# Mutating a nanobody against SoxS

The target is the regulatory protein SoxS from Alphaproteobacteria.

Target sequence: MLRAFFFMAATAFPVSALADTRLLMAEEDGCYWCAKWDAEISHIYPKTAEGRTAPLERFDLRGPQPDYQFSKRVAFTPTFLLIENGKEVGRIEGYPGEDFFWPLLGELFSRAGISLDQGS

Starting nanobody, numbered sequentially along the chain: EVQLVESGGGLVQPGRSLTLSCAASGFVDSIEVMGWYRQAPGKQRELVAAITRRSTYYADSVKGRFTISRDNAKNSIYLQMNSLRPEDTALYYCAAWSSIRNRIYWGQGTQVTVSS

Backbone model:
């Protein structure tokens, strides 16, 4: 009498656990430096390694806030927030022009340990 | 306010090296990024290299030849320029961005001339 149950241990690969990385931009109507970022960066951003790694998500500072875990209140526009798995891992408060924007954004990725171009 | 003073420019032969220095003074605690720009005659000013607290950036035209570095104790940045070419001839400017002021501060520039 008896059934021996052989359980095959299915090796559960941790698939689909890709980091959800986003770049949030807090903006508002009449924001001069928001408009300058839009003119200089917005059209190229999705074509860059940075933009592929952390797609842009905009929100109006005066409207509904996205449900992310921020390190502190978002009080300035533009504010750029690097989000990993729903949590802020760094921010840039202000826009220094396109030349300095990229080095600052690169520092956020580096400090968070996020590799660019994660789909390669 | 922030003041930037460049030094180290001069006349050098092609293939030689030169080191630029930029000392920052004043309200330096708000500076998030510093860098070197250059402007050749008849050209627009272009970013050459930038340095943040933890990262560096280089224009493609200088990558591998130029190295930016920082001395936090002296509030200074440096540009080591190796394998200089006539195309590197320009007025070199130090720049710093203050996030609190959302403003770029500029030095007066230092001339680099690469000629035989």
């Amino acid at each position: 009498m008896l059934r021996a149950f052989f359980f095959m241990a299915a090796t559960a690969f941790p698939v689909s656990a890709l980091a959800d990385t986003r770049l949030l931009m807090a903006e508002e109507d009449g924001c001069y430096w928001c408009a300058k970022w839009d003119a200089e960066i917005s059209h190229i951003y999705p074509k860059t390694a940075e933009g592929r790694t952390a797609p842009l998500e905009r929100f109006d500072l005066r409207g509904p806030q996205p449900d992310y875990q921020f390190s502190k209140r978002v009080a300035f526009t533009p504010t750029f927030l690097l989000i990993e798995n729903g949590k802020e891992v760094g921010r840039i408060e202000g826009y220094p022009g396109e030349d300095f924007f990229w080095p600052l954004l690169g520092e956020l990725f580096s400090r968070a340990g996020i590799s660019l171009d994660q789909g390669s | 306010e922030v003041q930037l003073v460049e030094s180290g420019g001069g006349l050098v032969q092609p293939g030689r090296s030169l080191t630029l220095s930029c000392a920052a003074s004043g309200f330096v605690d708000s500076i998030e990024v510093m860098g070197w720009y250059r402007q050749a005659p008849g050209k627009q000013r272009e970013l050459v290299a930038a340095i943040t607290r933890r990262s560096t950036y280089y224009a493609d035209s200088v990558k591998g030849r130029f190295t930016i570095s920082r001395d936090n104790a002296k509030n200074s940045i440096y540009l080591q320029m190796n394998s200089l070419r006539p195309e590197d001839t320009a007025l070199y400017y130090c720049a710093a961005w203050s996030s609190i002021r959302n403003r770029i501060y500029w030095g007066q520039g230092t001339q680099v001339t690469v000629s035989s």

All structures and binding changes here are computed predictions, with nothing measured in the lab.

## Trial 1: p.Arg53Tyr

Arg53, in the nanobody's CDR2 loop, makes a backbone hydrogen bond to target Glu107 and lies near the similarly charged target Arg111. If only improvements in binding count, does p.Arg53Tyr qualify?

Prediction: It doesn't; binding is flat, and the starting design remains the current lead. Tyr53 only grazes Glu107, so any relief from charge repulsion may be offset by the lost hydrogen bond.

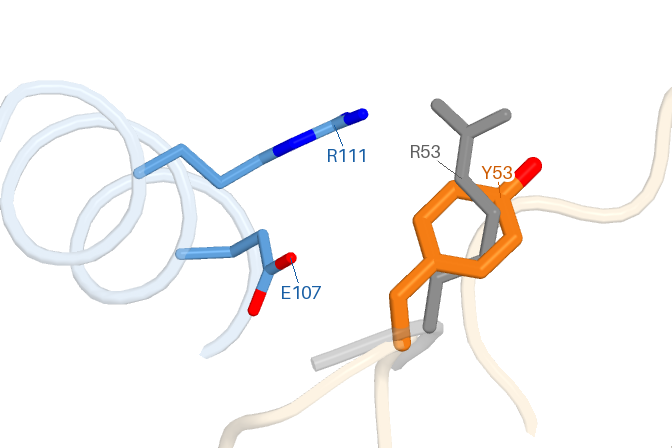
The p.Arg53Tyr site, with the old side chain gray, the new one orange, and target Glu107 and Arg111 blue. Each close-up shows one of several predicted models, with close polar atoms joined by dashes; only those that persist from model to model count as bonds in the text.

## Trial 2: p.Val33Pro

Val33 in CDR1 rests against target Phe100 and Leu104. Is p.Val33Pro an improvement or a regression?

Prediction: A large regression, so valine stays. The nanobody can no longer be placed reliably on the target. Proline restricts the backbone and lacks an amide hydrogen, which may distort this hydrophobic contact.

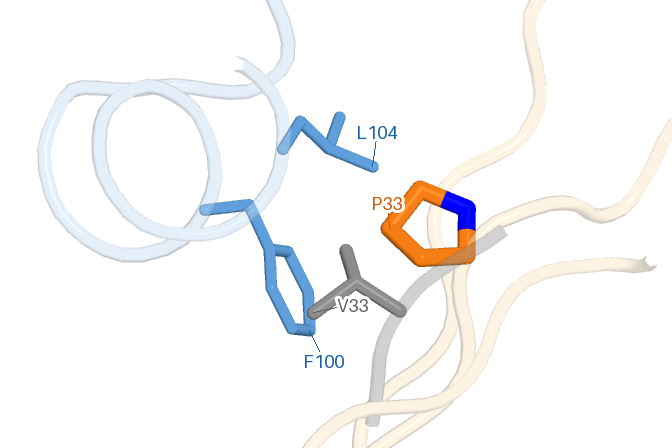
The p.Val33Pro site with target Phe100 and Leu104.

## Trial 3: p.Tyr57Asn

Tyr57 in CDR2 leans on target Pro103. Is the p.Tyr57Asn variant going to bind worse?

Prediction: No, better, and it becomes the current lead. Asn57 keeps the Pro103 contact, while nanobody Arg54 now reaches target Ser110. The smaller side chain may let the loop settle against the target helix.

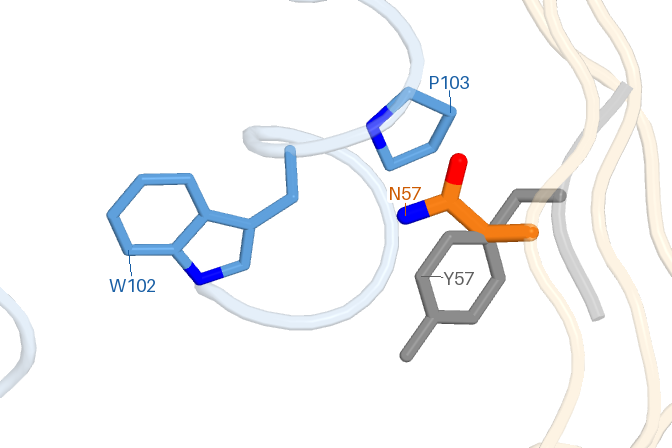
The p.Tyr57Asn site with target Trp102 and Pro103.

## Trial 4: p.Ser55Leu and p.Asn102Leu

Ser55 in CDR2 touches target Gly106 and Glu107 and hydrogen-bonds to the backbone of target Pro103. Asn102 in CDR3 contacts target Trp33. Does changing both to leucine earn a place?

Prediction: It does; binding goes up, and both mutations join the current lead. Leu55 meets target Gly106 and Ser110, and Leu102 meets target Phe76. Added hydrophobic packing may outweigh losses elsewhere, including nanobody Arg53's backbone hydrogen bond, but neither mutation can be credited alone.

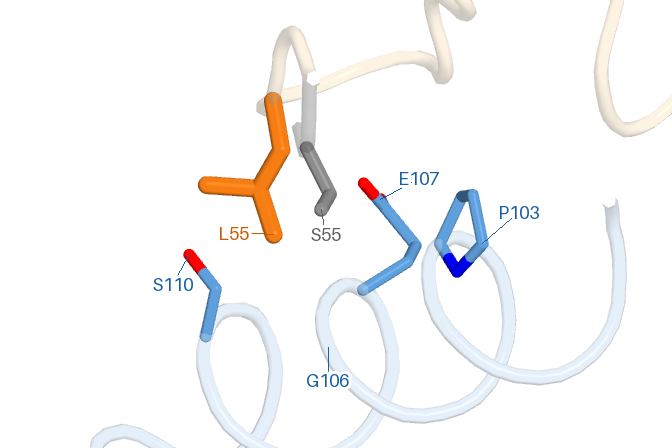
The p.Ser55Leu site with target Pro103, Gly106, Glu107 and Ser110.

## Trial 5: p.Ser98Ala

Ser98 in CDR3 has no lasting contact with the target. Is p.Ser98Ala a step forward or back?

Prediction: Neither; it performs on par and is not kept. Ala98 also stays off the target. Nanobody Trp97 and Leu102 pick up contacts, but these bring no evident benefit.

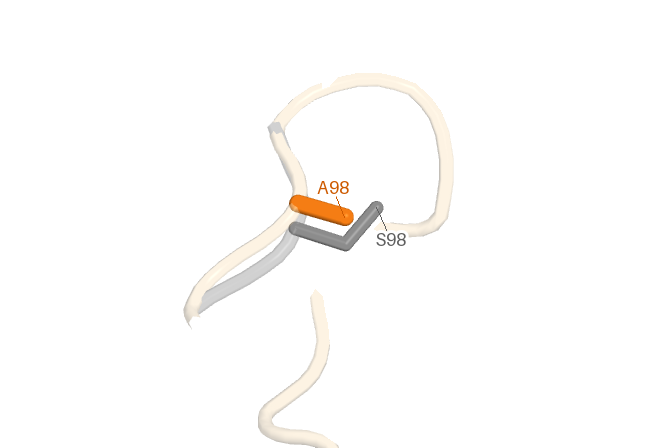
The p.Ser98Ala site, with no target residue close enough to draw.

## Trial 6: p.Arg53Leu

In the current lead, Arg53 only brushes target Glu107. Will p.Arg53Leu weaken binding?

Prediction: No, it binds about equally, and arginine stays. Leu53 is just as marginal a contact. With tyrosine also neutral, this side chain seems to contribute little.

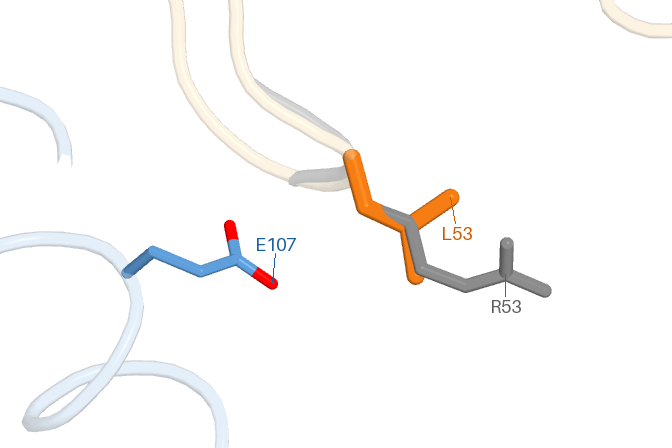
The p.Arg53Leu site with target Glu107.

## Trial 7: p.Leu55Val

Nanobody Leu55 lies against target Gly106 and Ser110. On a budget reserved for better binders, does p.Leu55Val qualify?

Prediction: It qualifies; binding rises, making this the current lead. Val55 keeps only the Gly106 contact. Glycine leaves the helix surface shallow, and a compact hydrophobic group may fit there better than a longer one.

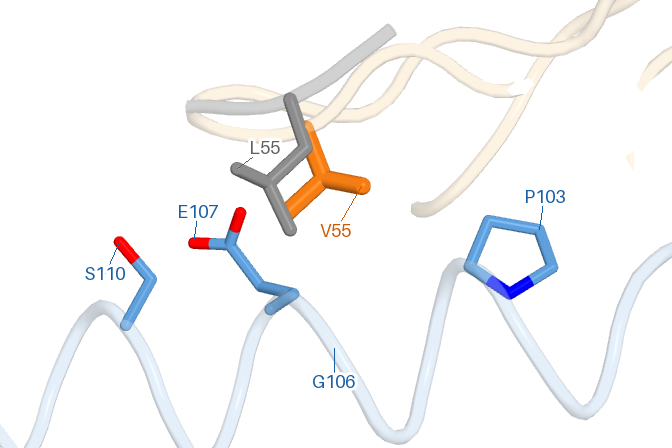
The p.Leu55Val site with target Pro103, Gly106, Glu107 and Ser110.

## Trial 8: p.Glu32Met

Glu32 in CDR1 hardly reaches target Leu104. Is p.Glu32Met an improvement or a regression?

Prediction: Neither; it matches the current lead, which stands. Met32 also just skims Leu104, probably burying too little surface for its hydrophobicity to matter.

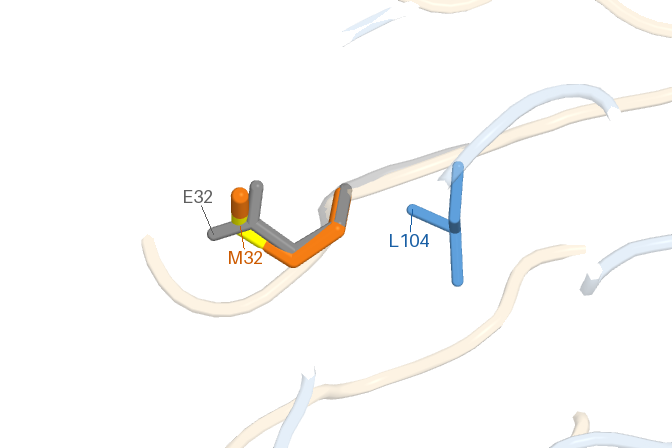
The p.Glu32Met site with target Leu104.

## Trial 9: p.Asn57Asp

Nanobody Asn57 sits against target Pro103. Is the p.Asn57Asp variant going to bind worse?

Prediction: Yes, worse, so asparagine stays. Asp57 retains only a glancing contact with Pro103. The two side chains are similar in size, so charge is the likely cause: a carboxylate is costly to strip of water beside a nonpolar ring.

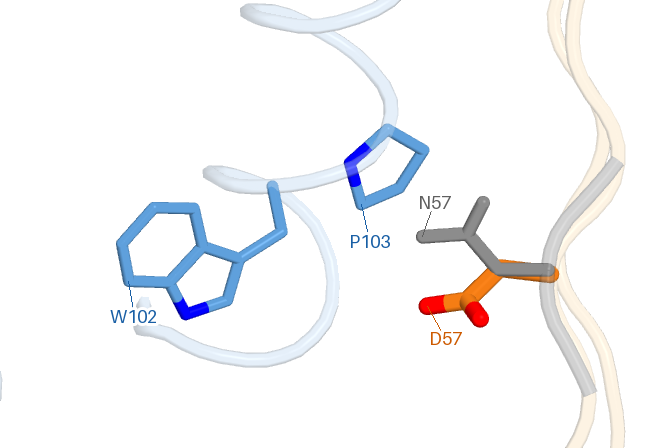
The p.Asn57Asp site with target Trp102 and Pro103.

## Trial 10: p.Arg54Thr and p.Leu102Gln

Nanobody Arg54 forms a salt bridge and a backbone hydrogen bond with target Glu107, and touches target Ser110 and the positively charged Arg111. Nanobody Leu102 now only grazes target Glu93 and Gly94. Do p.Arg54Thr and p.Leu102Gln together make the cut?

Prediction: They don't; binding is flat. Thr54 keeps the backbone bond and adds hydrogen bonds to Glu107 and Ser110. Gln102 touches target Phe76 and hydrogen-bonds to the Glu93 backbone. These gains may balance the lost salt bridge, though the mutations' separate effects are unknown.

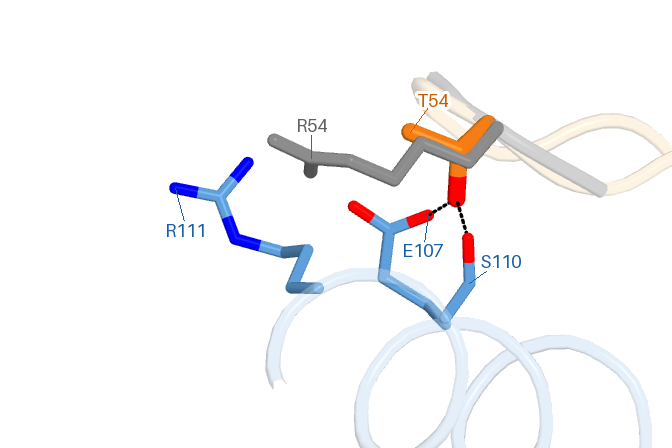
The p.Arg54Thr site with target Glu107, Ser110 and Arg111.

## Trial 11: p.Gly35Glu and p.Arg54Val

Gly35 in CDR1 lightly touches target Phe100, while nanobody Arg54 engages target Glu107, Ser110 and Arg111. Is p.Gly35Glu with p.Arg54Val a gain or a loss?

Prediction: A large loss, and both are dropped. No dependable binding arrangement emerges. Glutamate may force bulk and charge against Phe100, and valine cannot form a salt bridge; either or both could be responsible.

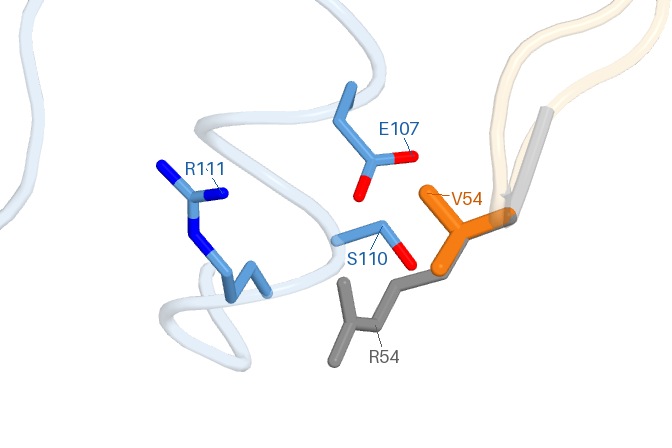
The p.Arg54Val site, overlaid on the earlier design's pose, with target Glu107, Ser110 and Arg111.

## Trial 12: p.Val33Met

Nanobody Val33 now nestles among target Phe100, Pro103 and Leu104. Will p.Val33Met weaken binding?

Prediction: Yes, greatly, so valine stays. The modelled complex becomes uncertain. Methionine is hydrophobic but longer, and together with the proline result this suggests a site closely fitted to valine's shape.

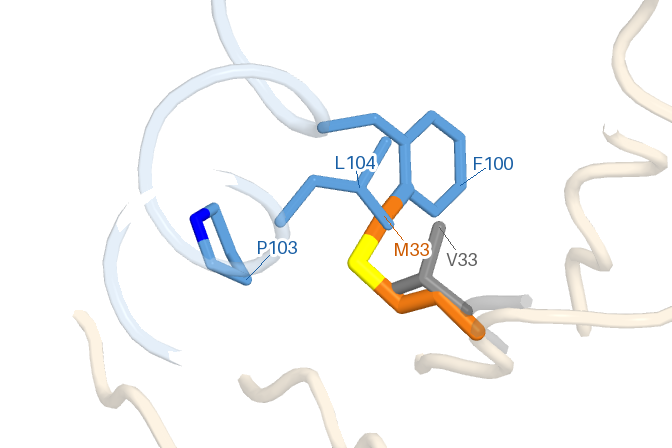
The p.Val33Met site with target Phe100, Pro103 and Leu104.

## Trial 13: p.Trp97Tyr

Trp97 in CDR3 presses against target Pro96 and Phe100. If only stronger binding is worth paying for, does p.Trp97Tyr qualify?

Prediction: It doesn't; binding is about level, and tryptophan stays. Tyr97 keeps both contacts, reaches target Leu104 and hydrogen-bonds to the backbone of target Glu93. Another aromatic ring can apparently do the same job.

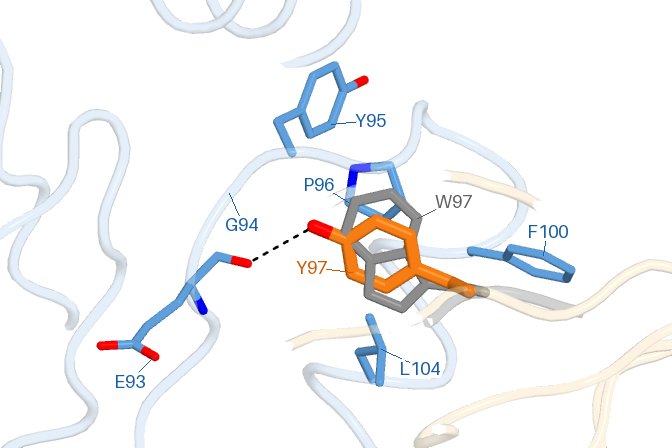
The p.Trp97Tyr site with target Glu93, Gly94, Tyr95, Pro96, Phe100 and Leu104.

## Trial 14: p.Ala95Leu

Ala95 in CDR3 contacts target Phe100. Is p.Ala95Leu an improvement or a regression?

Prediction: A large regression, and it is discarded. The nanobody has no well-defined position on the target. Leucine probably fills space that Phe100 needs.

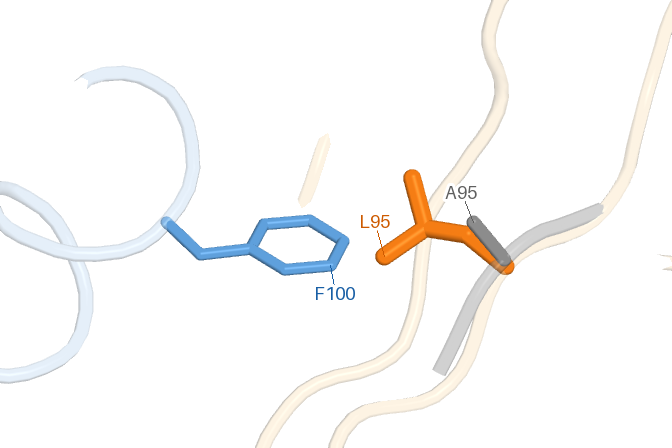
The p.Ala95Leu site, overlaid on the earlier design's pose, with target Phe100.

## Trial 15: p.Thr52Ile

Thr52 in CDR2 touches target Pro103 and Glu107, hydrogen-bonding to the latter. Is the p.Thr52Ile variant going to bind worse?

Prediction: Yes, far worse, so threonine stays. Ile52 touches target Pro103, Leu104 and Glu107, but has no hydroxyl for the hydrogen bond. The nanobody shifts, and its Arg54 loses its hold on Glu107, salt bridge included. Threonine's hydroxyl likely anchors this polar network.

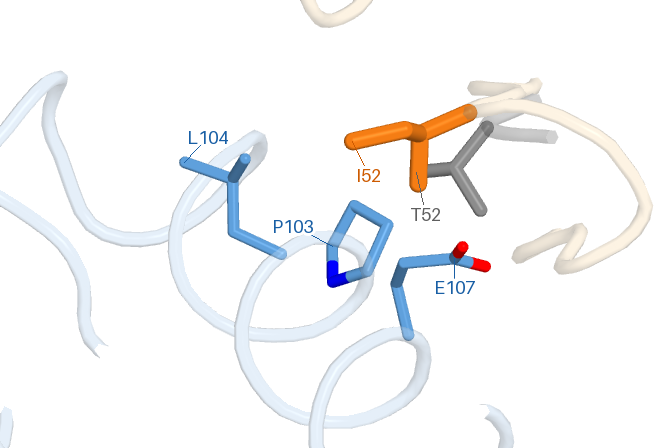
The p.Thr52Ile site with target Pro103, Leu104 and Glu107.

## Trial 16: p.Trp97Met

Nanobody Trp97 covers target Pro96 and Phe100. Does p.Trp97Met earn a place in the current lead?

Prediction: It doesn't; binding falls sharply. Met97 touches both residues plus target Leu104, and nanobody Leu102 gains contacts, while nanobody Ala95 loses Phe100. The contacts alone don't explain so large a drop; a flexible chain may simply be a poor substitute for a flat, rigid ring.

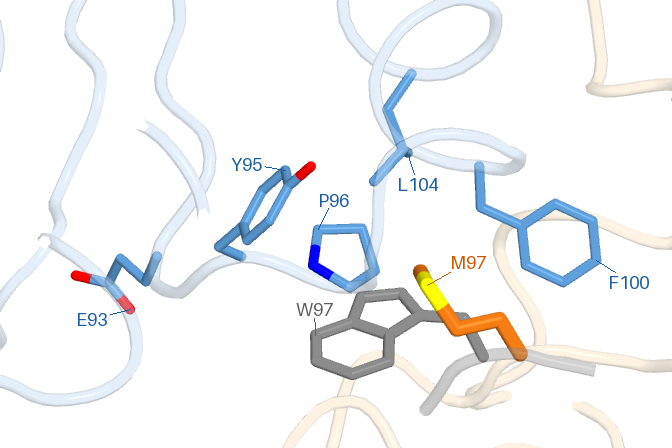
The p.Trp97Met site with target Glu93, Tyr95, Pro96, Phe100 and Leu104.

## Trial 17: p.Val55Trp and p.Trp97Gly

Nanobody Val55 rests on target Gly106, and nanobody Trp97 on target Pro96 and Phe100. Is p.Val55Trp with p.Trp97Gly a step forward or back?

Prediction: A long step back, and neither is kept. No trustworthy complex results. Losing the ring at 97 is a plausible cause, though tryptophan at 55 could also crowd the helix.

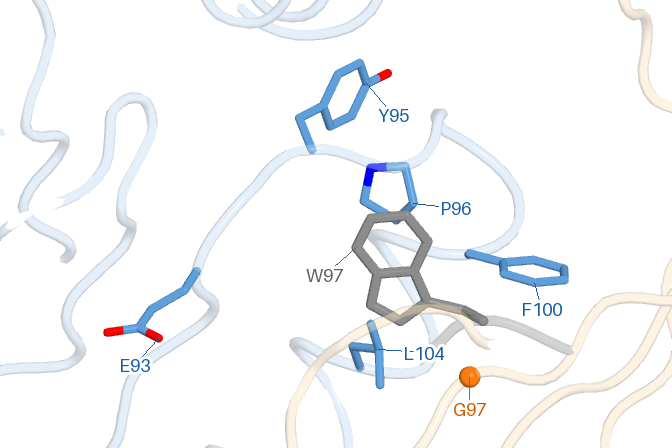
The p.Trp97Gly site with target Glu93, Tyr95, Pro96, Phe100 and Leu104.

## Trial 18: p.Val55Ala and p.Trp97Ser

Here both nanobody residues shrink: Val55 beside target Gly106, and Trp97 beside target Pro96 and Phe100. Will p.Val55Ala with p.Trp97Ser bind worse?

Prediction: Yes, far worse, and the current lead stands. The nanobody's placement is again unresolved. This fits a need for an aromatic residue at 97, but a cost from Ala55 cannot be excluded.

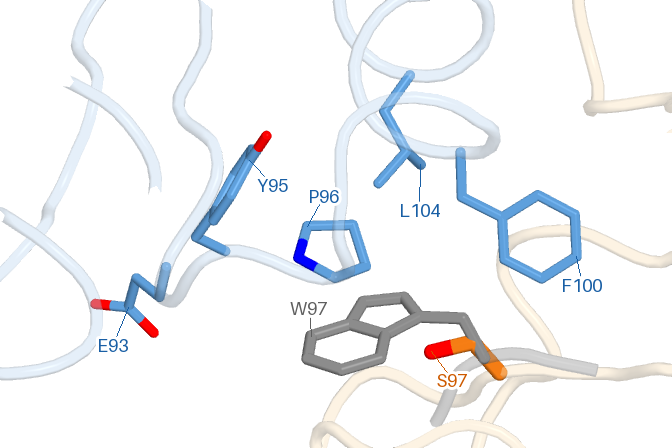
The p.Trp97Ser site, overlaid on the earlier design's pose, with target Glu93, Tyr95, Pro96, Phe100 and Leu104.

## The final design: p.Ser55Val, p.Tyr57Asn and p.Asn102Leu

The best design comes from trial 7 and is predicted to bind far better than the starting nanobody, with a confidently modelled interface.

Final sequence: EVQLVESGGGLVQPGRSLTLSCAASGFVDSIEVMGWYRQAPGKQRELVAAITRRVTNYADSVKGRFTISRDNAKNSIYLQMNSLRPEDTALYYCAAWSSIRLRIYWGQGTQVTVSS

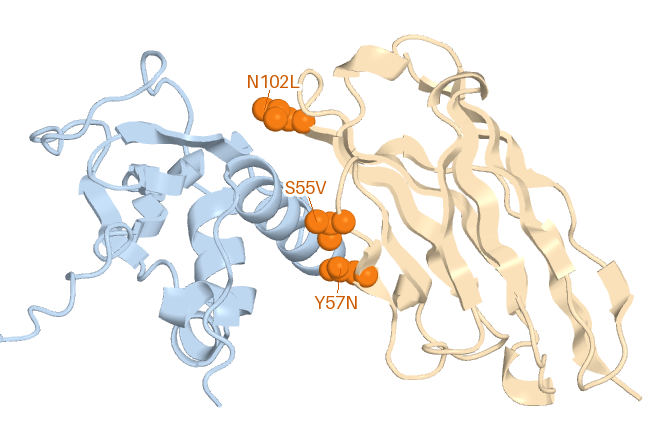
The whole final complex, with the target pale blue, the nanobody pale orange and side chains that differ from the start as orange spheres.

## What SoxS wants from a binder

The predictions favor a snug hydrophobic pocket around target Phe100, lined by nanobody Val33, Tyr37, Ala50, Ala95, Trp97 and Ile104. Within it, they favor valine at 33, a small residue at 95 and tryptophan or tyrosine at 97. Framework Tyr37 and Leu47 also contact target Asp99, though neither is varied.

Along the target helix, the predictions favor nanobody Thr52 hydrogen-bonding to target Glu107, supported by a polar residue at 54. Compact valine at 55 suits target Gly106, and neutral asparagine at 57 suits target Pro103. Nanobody positions 32, 53 and 98 tolerate the mutations tried, while the separate contribution of 102 remains unknown.

In the nanobody, the predictions argue against proline or methionine at 33, extra bulk at 95, a negative charge at 57, and losing the hydroxyl at 52 or the ring at 97. Glutamate at 35 with valine at 54 is also a pairing to avoid.